# Nanobody substitutions against a phosphopantetheine-binding protein

The target is a phosphopantetheine-binding protein from the Rhizobium/Agrobacterium group.

Target sequence: GYVAPEGAVEETLAAIWADLLRVERVGRHDNFFELGGHSLLAVRAVNRLASVFTIDVTLRSLFERPIMTDQAAYIEARLAISVAPSQGHREIEI

Starting nanobody, numbered sequentially along the chain: QVQLQESGGGLVQAGGSLRLSCAASGRISGIVVIGWFRQAPGKEREFVATVGWSTGRTVYADFVKGRFTLSRDNAKNMVYLQMNSLKPEDTAVYYCGAKVIDEVGGELRAFAYWGQGTQVTVSS

Modelled complex:
Amino acid sequence: GYVAPEGAVEETLAAIWADLLRVERVGRHDNFFELGGHSLLAVRAVNRLASVFTIDVTLRSLFERPIMTDQAAYIEARLAISVAPSQGHREIEI
Amino acid sequence: QVQLQESGGGLVQAGGSLRLSCAASGRISGIVVIGWFRQAPGKEREFVATVGWSTGRTVYADFVKGRFTLSRDNAKNMVYLQMNSLKPEDTAVYYCGAKVIDEVGGELRAFAYWGQGTQVTVSS
Repeated sequence: GYVAPEGAVEETLAAIWADLLRVERVGRHDNFFELGGHSLLAVRAVNRLASVFTIDVTLRSLFERPIMTDQAAYIEARLAISVAPSQGHREIEI
Repeated sequence: QVQLQESGGGLVQAGGSLRLSCAASGRISGIVVIGWFRQAPGKEREFVATVGWSTGRTVYADFVKGRFTLSRDNAKNMVYLQMNSLKPEDTAVYYCGAKVIDEVGGELRAFAYWGQGTQVTVSS
């Protein structure tokens, strides 16, 4: 059944997926591909996520973590690693 | 919209411990990451540690790994930095900062919100 997104990252992901997939809502446990996602939509999704979160989001990450809450956790982990305060290009070796 | 306030700083002898707190208030639902940074006089602010707000996953700078532990108390909207085995070179003002999404559908704002800082002084 539907379980509402929890937290800012999940709420943002759910809104992006719902818009791209043309569904009314996306819950925590929904699978991008089971909701009608395919390769072209997956490319569009990762591009919008990369823009919104200003990190590199790979297509592979979405195929490996197609459940919304799992993708959100991946994004949050990437954001916790990315700590550069001002540089447009910076890699954190942690 | 997010307000942060540090506390717990003070004077401690080398080898001692302190626990810093970062209290979050306001639109806390937008918080994605909380981080601790420090700044000594005449130096740039440097990364100490971060924690994912939802996952609780932590990342530490190499120089503090093993001595500091970052934790989150969800019920109190608090993030703690337990600092053990303190050294004089840890002397600095410690700041907490946040990565937030200010509005539903908005873009991430990386470390746009900071507390006023808390002084940590470690004497030899």

All structures and binding changes described here are computed predictions, not laboratory measurements.

## Candidate 1: V32Q

Introduced into this binder, V32Q is a large setback for predicted binding. Val32, in CDR1, packs against Val9 on a target helix, and with glutamine there the model cannot place the nanobody reliably. A longer, polar side chain probably fits poorly against this small hydrophobic partner. The starting design remains the running best.

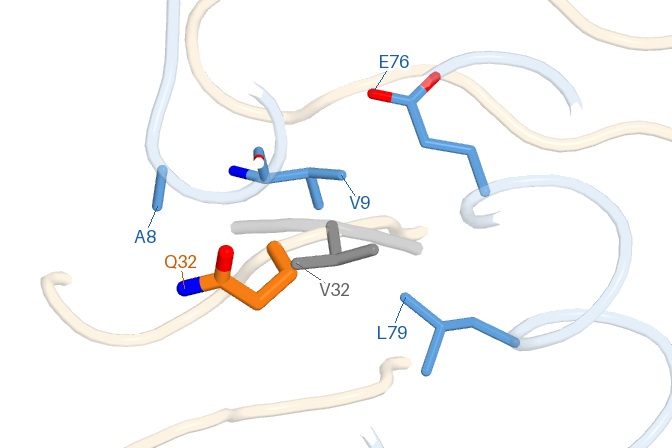
V32Q near target Ala8, Val9, Glu76 and Leu79, with the old side chain gray, the new one orange and target residues blue. Throughout, dashed lines are the polar contacts of just the one model drawn; the text counts only contacts that most of the models share.

## Candidate 2: V32L, W53Y, K99T

Per the model, binding after V32L, W53Y and K99T moves sharply downward relative to the running best. Leucine enlarges the side chain facing target Val9, tyrosine replaces a CDR2 tryptophan that grazes target Glu76, and threonine removes a CDR3 lysine that hydrogen-bonds to the target backbone at Leu79 and Ser82. No dependable pose emerges, and the blame cannot be divided among the three.

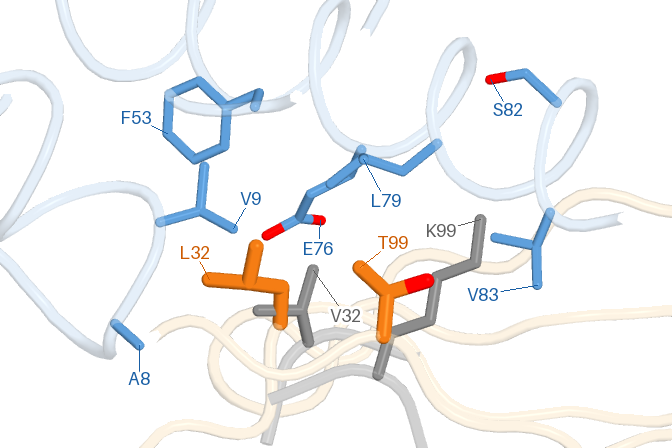
V32L and K99T with target Val9, Glu76, Leu79 and Ser82.

## Candidate 3: T50S, I101L, V104I

Binding was modelled for T50S, I101L and V104I, which together hurt it. In CDR2, Ser50 keeps threonine's hydrogen bond to the backbone of target Ala80 but, lacking the methyl group, no longer packs on that residue. In CDR3, Leu101 meets target Ala8 and Phe53 as isoleucine did, and Ile104 makes firmer contact with target Glu11. The lost packing on Ala80 may matter, although this combination cannot establish that.

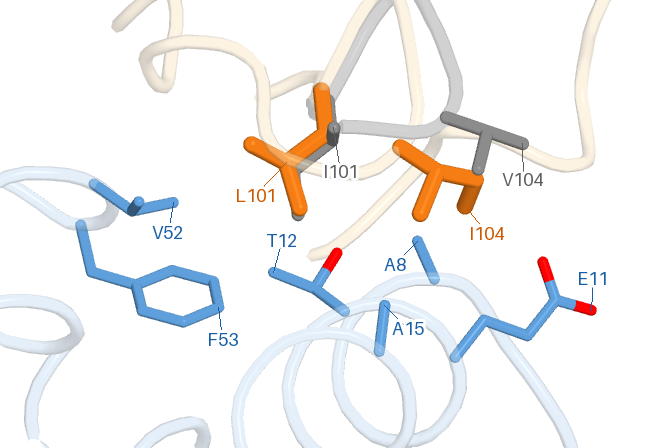
I101L and V104I with target Ala8, Glu11 and Phe53.

## Candidate 4: F111N

In this binder, F111N is a predicted improvement for binding. Phe111, in CDR3, packed on target Val83, whereas asparagine lies against target Gln87 and the whole pose shifts. Framework Arg45 takes over from Phe47 in packing on Val83, while binder Val32 and Val33 gain contact with target Leu79 and Glu76, respectively. Binder Ser54 gives up its hydrogen bonds to Glu76.

My reading is that removing the bulky ring lets the target's tail settle differently against the nanobody. F111N is carried forward in the new running best.

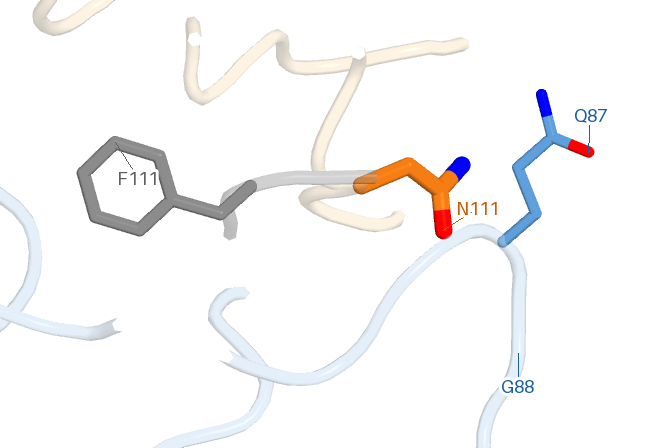
F111N near target Gln87 and Gly88, with the old binder laid onto the new pose.

## Candidate 5: G52R

After G52R, computed binding falls far below that of the running best. Gly52, in CDR2, sits just within reach of target Glu76, so a positive charge might seem attractive. Arginine only packs against the glutamate, however, and the pose moves, costing binder Thr55 its hydrogen bond to Glu76 and binder Phe47 its contact with target Ala80. There appears to be too little room for a long side chain.

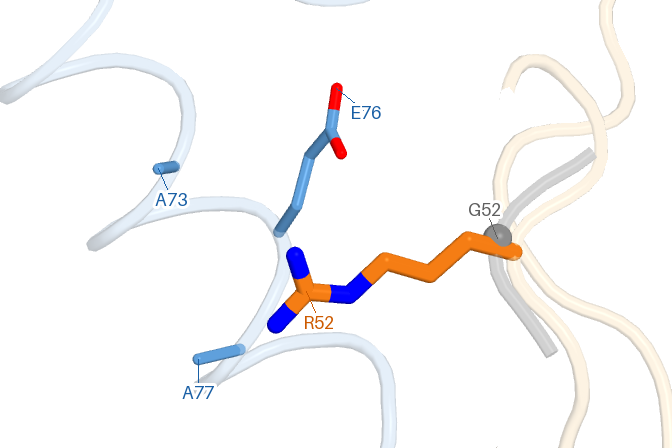
G52R beside target Ala73, Glu76 and Ala77.

## Candidate 6: V32A

Binding was modelled for V32A, which neither helped nor hurt it. Valine packed on target Val9 and Leu79, and alanine only brushes them. Binder Lys99 also trades its contacts with target Ser82 for others at Thr54 and Val83. Taken with the glutamine result, this suggests that position 32 tolerates shrinking better than lengthening. The running best keeps valine.

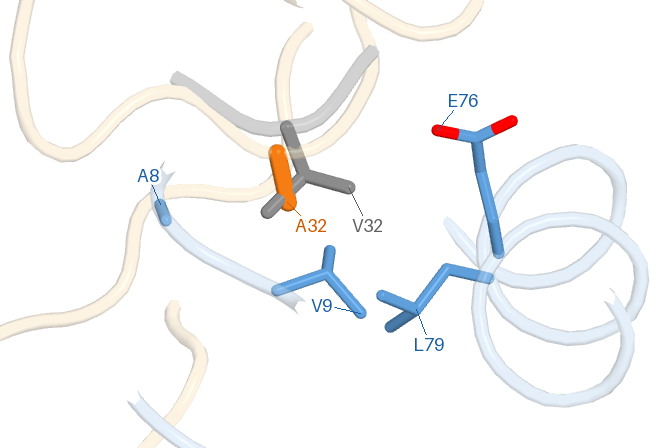
V32A with target Ala8, Val9, Glu76 and Leu79.

## Candidate 7: Y113T

Introduced into the running best, Y113T is a predicted setback for binding. Tyr113, at the end of CDR3, makes only glancing contact with target Gln87, and threonine makes no lasting contact at all. Binder Lys99 loses its hydrogen bond to the backbone of target Ser82, but that also happened harmlessly with V32A. The contacts therefore leave the decline unexplained, though the ring may help support CDR3.

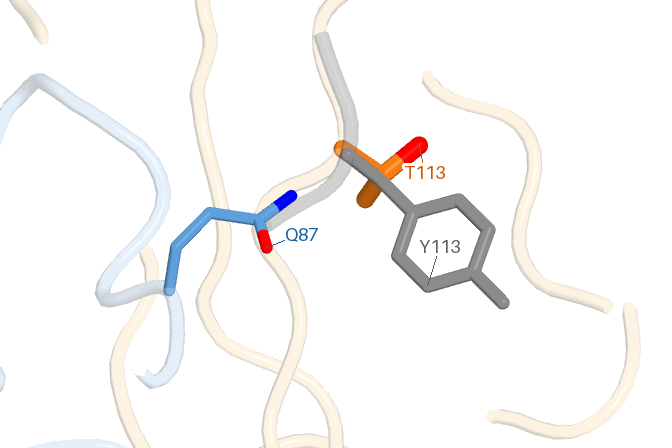
Y113T near target Gln87.

## Candidate 8: T55S, V59G, K99V

Per the model, T55S, V59G and K99V together send binding steeply downward. In CDR2, Ser55 retains the hydrogen bond to target Glu76 but loses the packing, and Gly59 gives up light contact with target Ala80 and Ile81. Val99 packs on target Leu79 and Val83 but has no amine to offer the Ser82 backbone. The pose shifts, and binder Val33, Arg45 and Phe47 lose contacts too. Trimming several side chains at once plausibly loosens the whole fit.

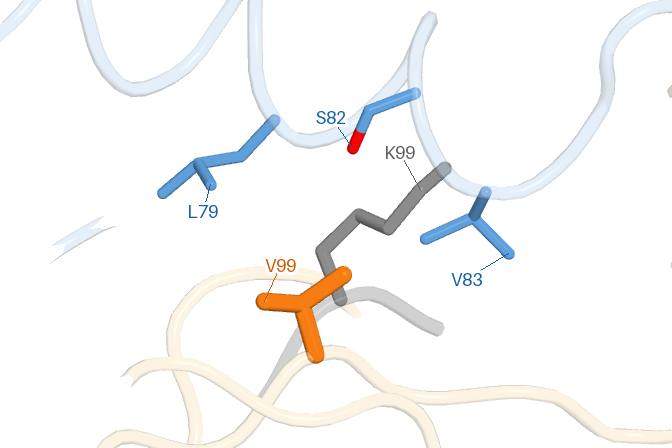
K99V with target Leu79, Ser82 and Val83.

## Candidate 9: I101F, R109L, A112I

Binding was modelled for I101F, R109L and A112I, all in CDR3, which hurt it badly. Ile101 had packed on target Ala8 and Phe53, Arg109 on target Thr54, and Ala112 had skimmed the target's tail from Pro85 to Gln87. The model finds no convincing pose. Added bulk at 101 or 112 could be responsible, but neither is isolated here.

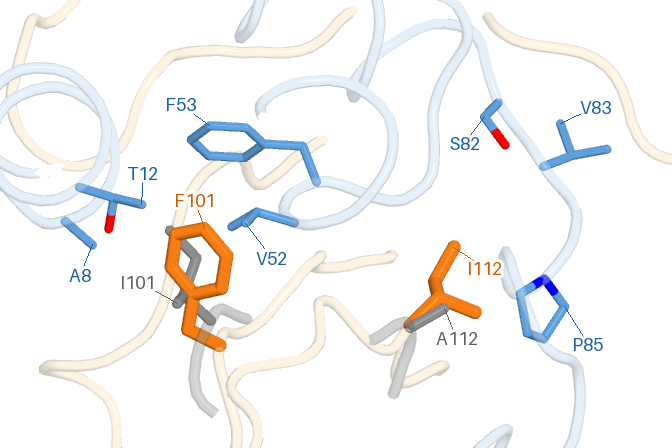
I101F and A112I with target Ala8, Phe53, Val83 and Pro85.

## Candidate 10: R57K, K99Y, Y113Q

Together, R57K, K99Y and Y113Q are a major setback for predicted binding. Arg57, in CDR2, forms a salt bridge with target Glu76 that lysine fails to reproduce despite its charge. Tyr99 still packs on target Leu79 and Ser82, but its hydrogen bond goes to the backbone of Ala84 instead of Ser82. Gln113 loses touch with the target. Replacing Tyr113 was already unfavorable with threonine, so Tyr99 need not account for the whole drop.

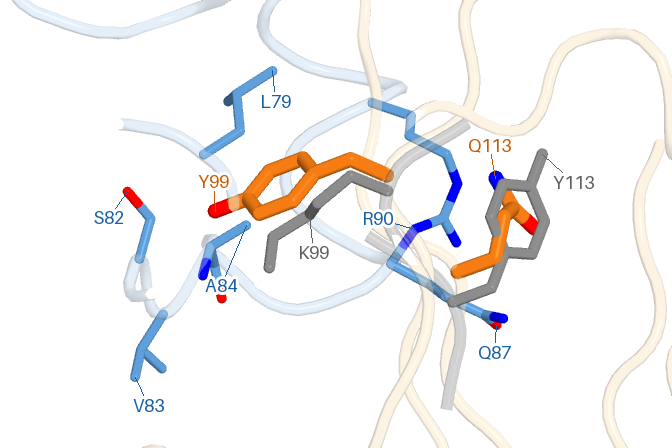
K99Y and Y113Q with target Leu79, Ser82, Ala84 and Gln87.

## Candidate 11: A112L

Relative to the running best, modelled binding after A112L moves downward. Alanine lightly touched target Pro85, Ser86 and Gln87, while leucine packs on target Val83, and binder Lys99 loses its hydrogen bond to the Ser82 backbone. A new hydrophobic contact is evidently not enough. A branched, nonpolar side chain here may disturb how the tail lies, which would also fit the candidate containing A112I.

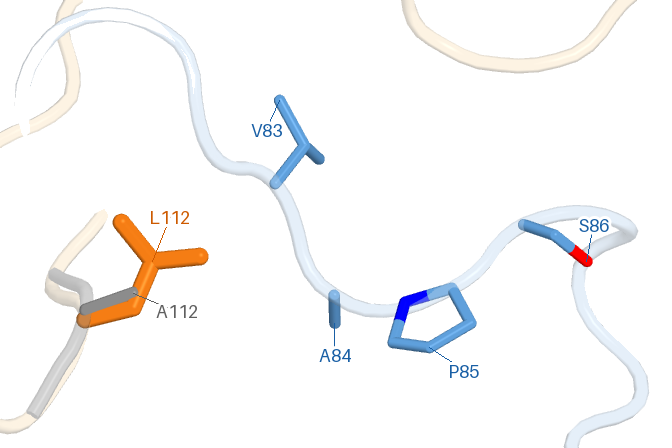
A112L with target Val83, Ala84, Pro85 and Ser86.

## Candidate 12: G30Y, T50S, Y113P

Binding was computed for G30Y, T50S and Y113P, which hurt it severely. Tyrosine puts a large ring in CDR1 where glycine just reached target Ala8, serine again removes the methyl group beside target Ala80, and proline constrains the backbone where Tyr113 approached target Gln87. Any of these could contribute, and there is no reliable pose from which to judge.

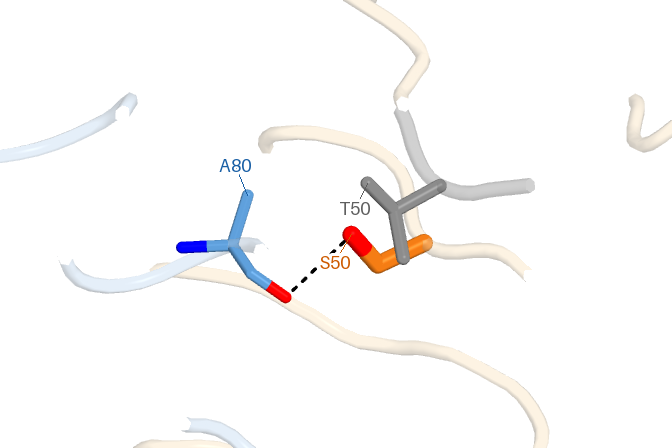
T50S beside target Ala80.

## Candidate 13: V32A, L108P, A112Q

Introduced into this binder, V32A, L108P and A112Q are an improvement for predicted binding. Ala32 again makes only light contact with target Val9 and Leu79. In CDR3, Pro108 packs on target Thr12 and Val52, which leucine merely grazed, and Gln112 packs on target Ala84. Binder Glu107 also gains a salt bridge with target Arg48.

Since V32A alone was neutral, the CDR3 changes are the likelier source, but their effects cannot be separated. All three are carried forward in the new running best.

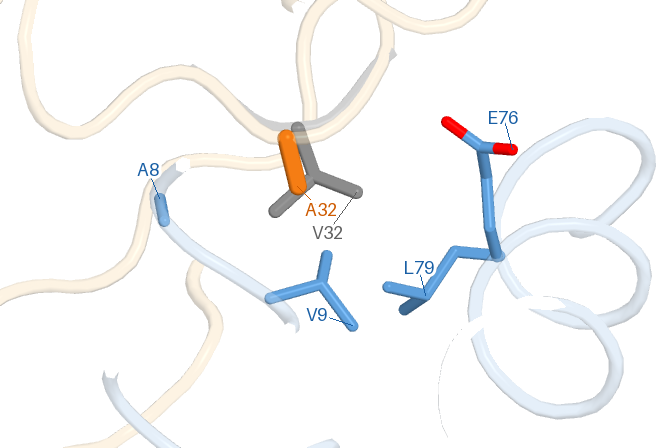
V32A with target Ala8, Val9, Glu76 and Leu79.

## Candidate 14: S29D, G52K, R57H

Per the model, binding after S29D, G52K and R57H drops far below the running best. Asp29, in CDR1, stays at the fringe near target Ala8, as serine did. Lys52 hydrogen-bonds to the backbone of target Glu76, while His57 loses the salt bridge to its side chain. The pose shifts, removing the contacts that binder Val33 and Thr50 make with target Ala80. The resemblance to G52R points to crowding at position 52, without proving it.

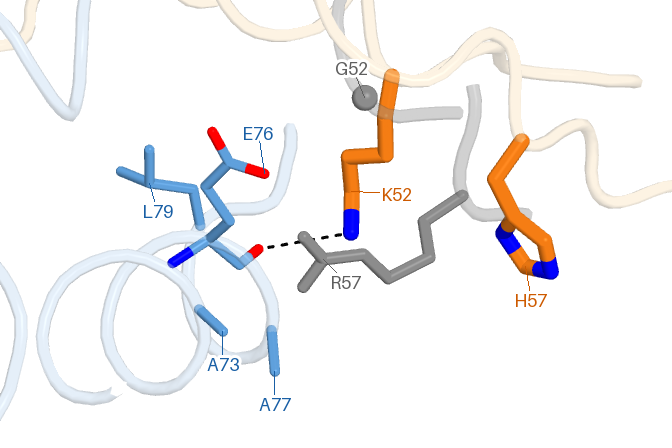
G52K and R57H with target Ala73, Glu76, Ala77 and Leu79.

## Candidate 15: R57I

Binding was modelled for R57I, which left it about the same. Isoleucine cannot form the salt bridge with target Glu76 and only brushes it, while binder Val33 picks up packing on that residue. The charge pair thus looks dispensable, and its loss is a weak explanation for the declines with R57K and R57H. The running best retains arginine.

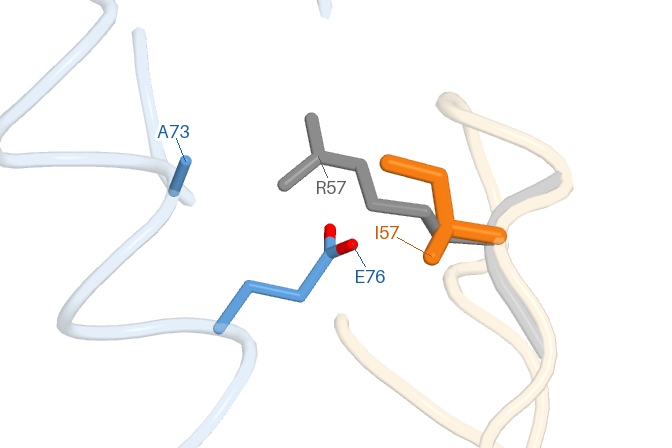
R57I near target Ala73 and Glu76.

## Candidate 16: W53R

In this binder, W53R is a predicted setback for binding. Tryptophan had little contact with target Glu76, and arginine only skirts Glu76 and Gly7. Binder Ser54 gains contacts with target Glu6 and Glu10, while binder Arg57 loses its salt bridge. As that bridge seems expendable, the contacts offer no clear explanation. Tryptophan may help hold CDR2 in shape.

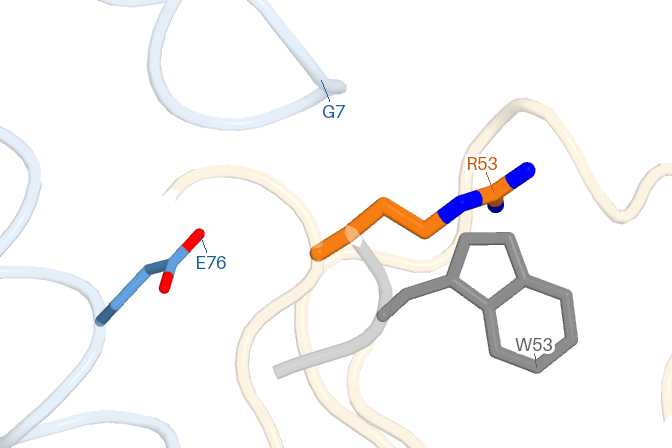
W53R near target Gly7 and Glu76.

## Candidate 17: P108I

After P108I, computed binding moves neither up nor down. Isoleucine sits more loosely on target Thr12 and Val52 than proline does, and the salt bridge between binder Glu107 and target Arg48 disappears. Neither the snug proline contact nor that bridge seems essential, which cautions against crediting them for the gain in candidate 13. Proline stays.

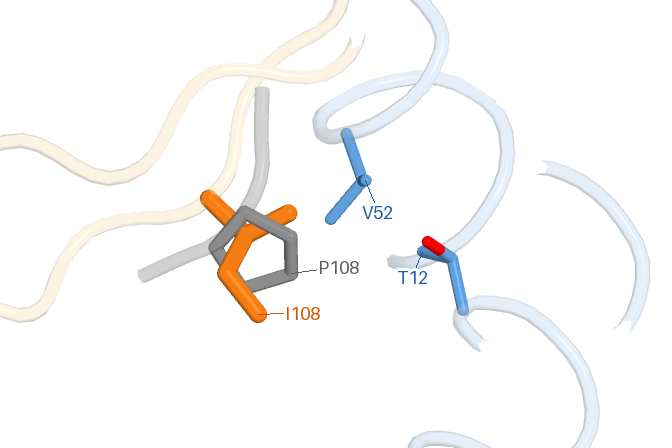
P108I with target Thr12 and Val52.

## Candidate 18: K99L

Binding was modelled for K99L, which hurt it greatly. Leucine keeps the packing on target Leu79 but loses both the packing and the backbone hydrogen bond at Ser82. The pose shifts, and binder Val33 and Thr50 lose their hold on target Ala80.

This isolates a position at which threonine, valine and tyrosine all accompanied large predicted losses. Lysine's long, flexible chain and terminal amine probably suit the carbonyls exposed where the target helix ends. The particular bond to Ser82 cannot be the whole story, since candidate 6 did without it.

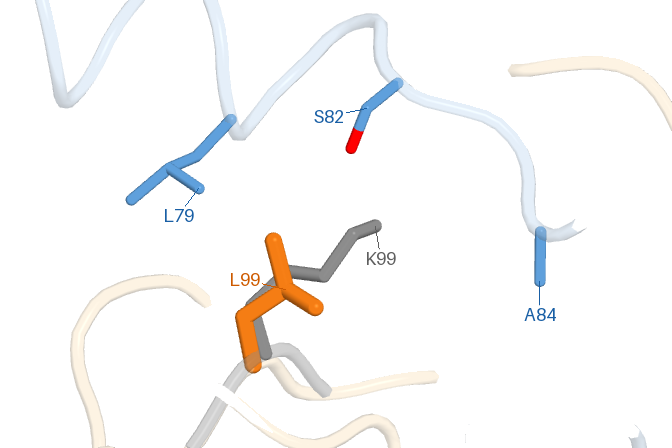
K99L with target Leu79, Ser82 and Ala84.

## Candidate 19: R109N

Introduced into the running best, R109N is a neutral change for predicted binding. Arginine packed on target Thr54, whereas asparagine lightly touches Ser51, Val52 and Thr54. Neither length nor positive charge appears necessary here, and the substitution is not carried forward.

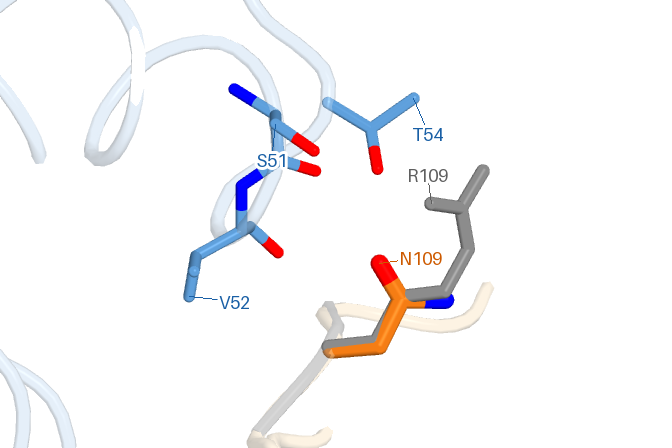
R109N with target Ser51, Val52 and Thr54.

## What the predictions favor

The best design overall is candidate 13, which carries V32A, L108P, F111N and A112Q. Its interface is modelled with confidence, and its predicted binding is far better than that of the starting nanobody.

Final sequence: QVQLQESGGGLVQAGGSLRLSCAASGRISGIAVIGWFRQAPGKEREFVATVGWSTGRTVYADFVKGRFTLSRDNAKNMVYLQMNSLKPEDTAVYYCGAKVIDEVGGEPRANQYWGQGTQVTVSS

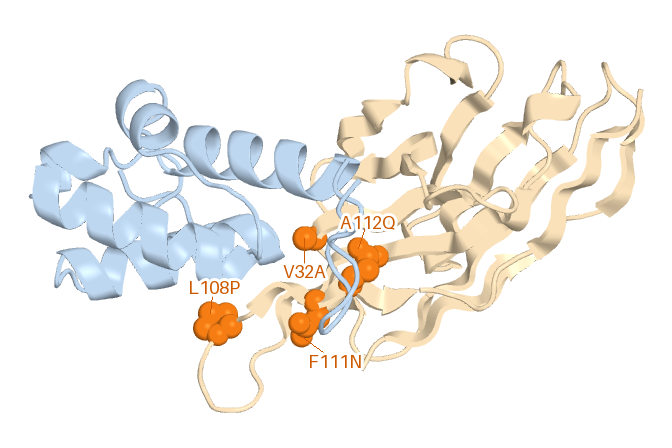
The final complex, with the target pale blue, the binder pale orange and side chains that differ from the start as orange spheres.

The predictions favor a close fit along the target helix from Glu76 to Ile81 and the loop that follows. Binder Val33 supplies compact hydrophobic packing on Leu79 and Ala80, while Thr50 and Thr55 combine packing with hydrogen bonds to the Ala80 backbone and Glu76, respectively. Lysine at 99, reaching Leu79 and Ser82, is the best-supported requirement. Framework Phe37, Arg45 and Trp114 pack on target Val83, and Phe47 on Ile81, though none was varied.

CDR3 covers a neighboring patch, with hydrophobic Ile101 on target Thr12 and Phe53 and the Ala110 backbone hydrogen-bonding to target Val52 and Thr54. Near the target's tail, the model prefers asparagine to phenylalanine at 111 and accepts glutamine at 112. Positions 57, 108 and 109 each tolerate a quite different side chain, and the salt bridges to target Glu76 and Arg48 look optional.

The predictions argue for keeping position 32 small and Gly52 unchanged, and for retaining the aromatic rings at 53 and 113 despite their slight contact. They argue against branched hydrophobic side chains at 112, against replacing Lys99, and against adding positive charge at 52 or 53 simply because target Glu76 is nearby.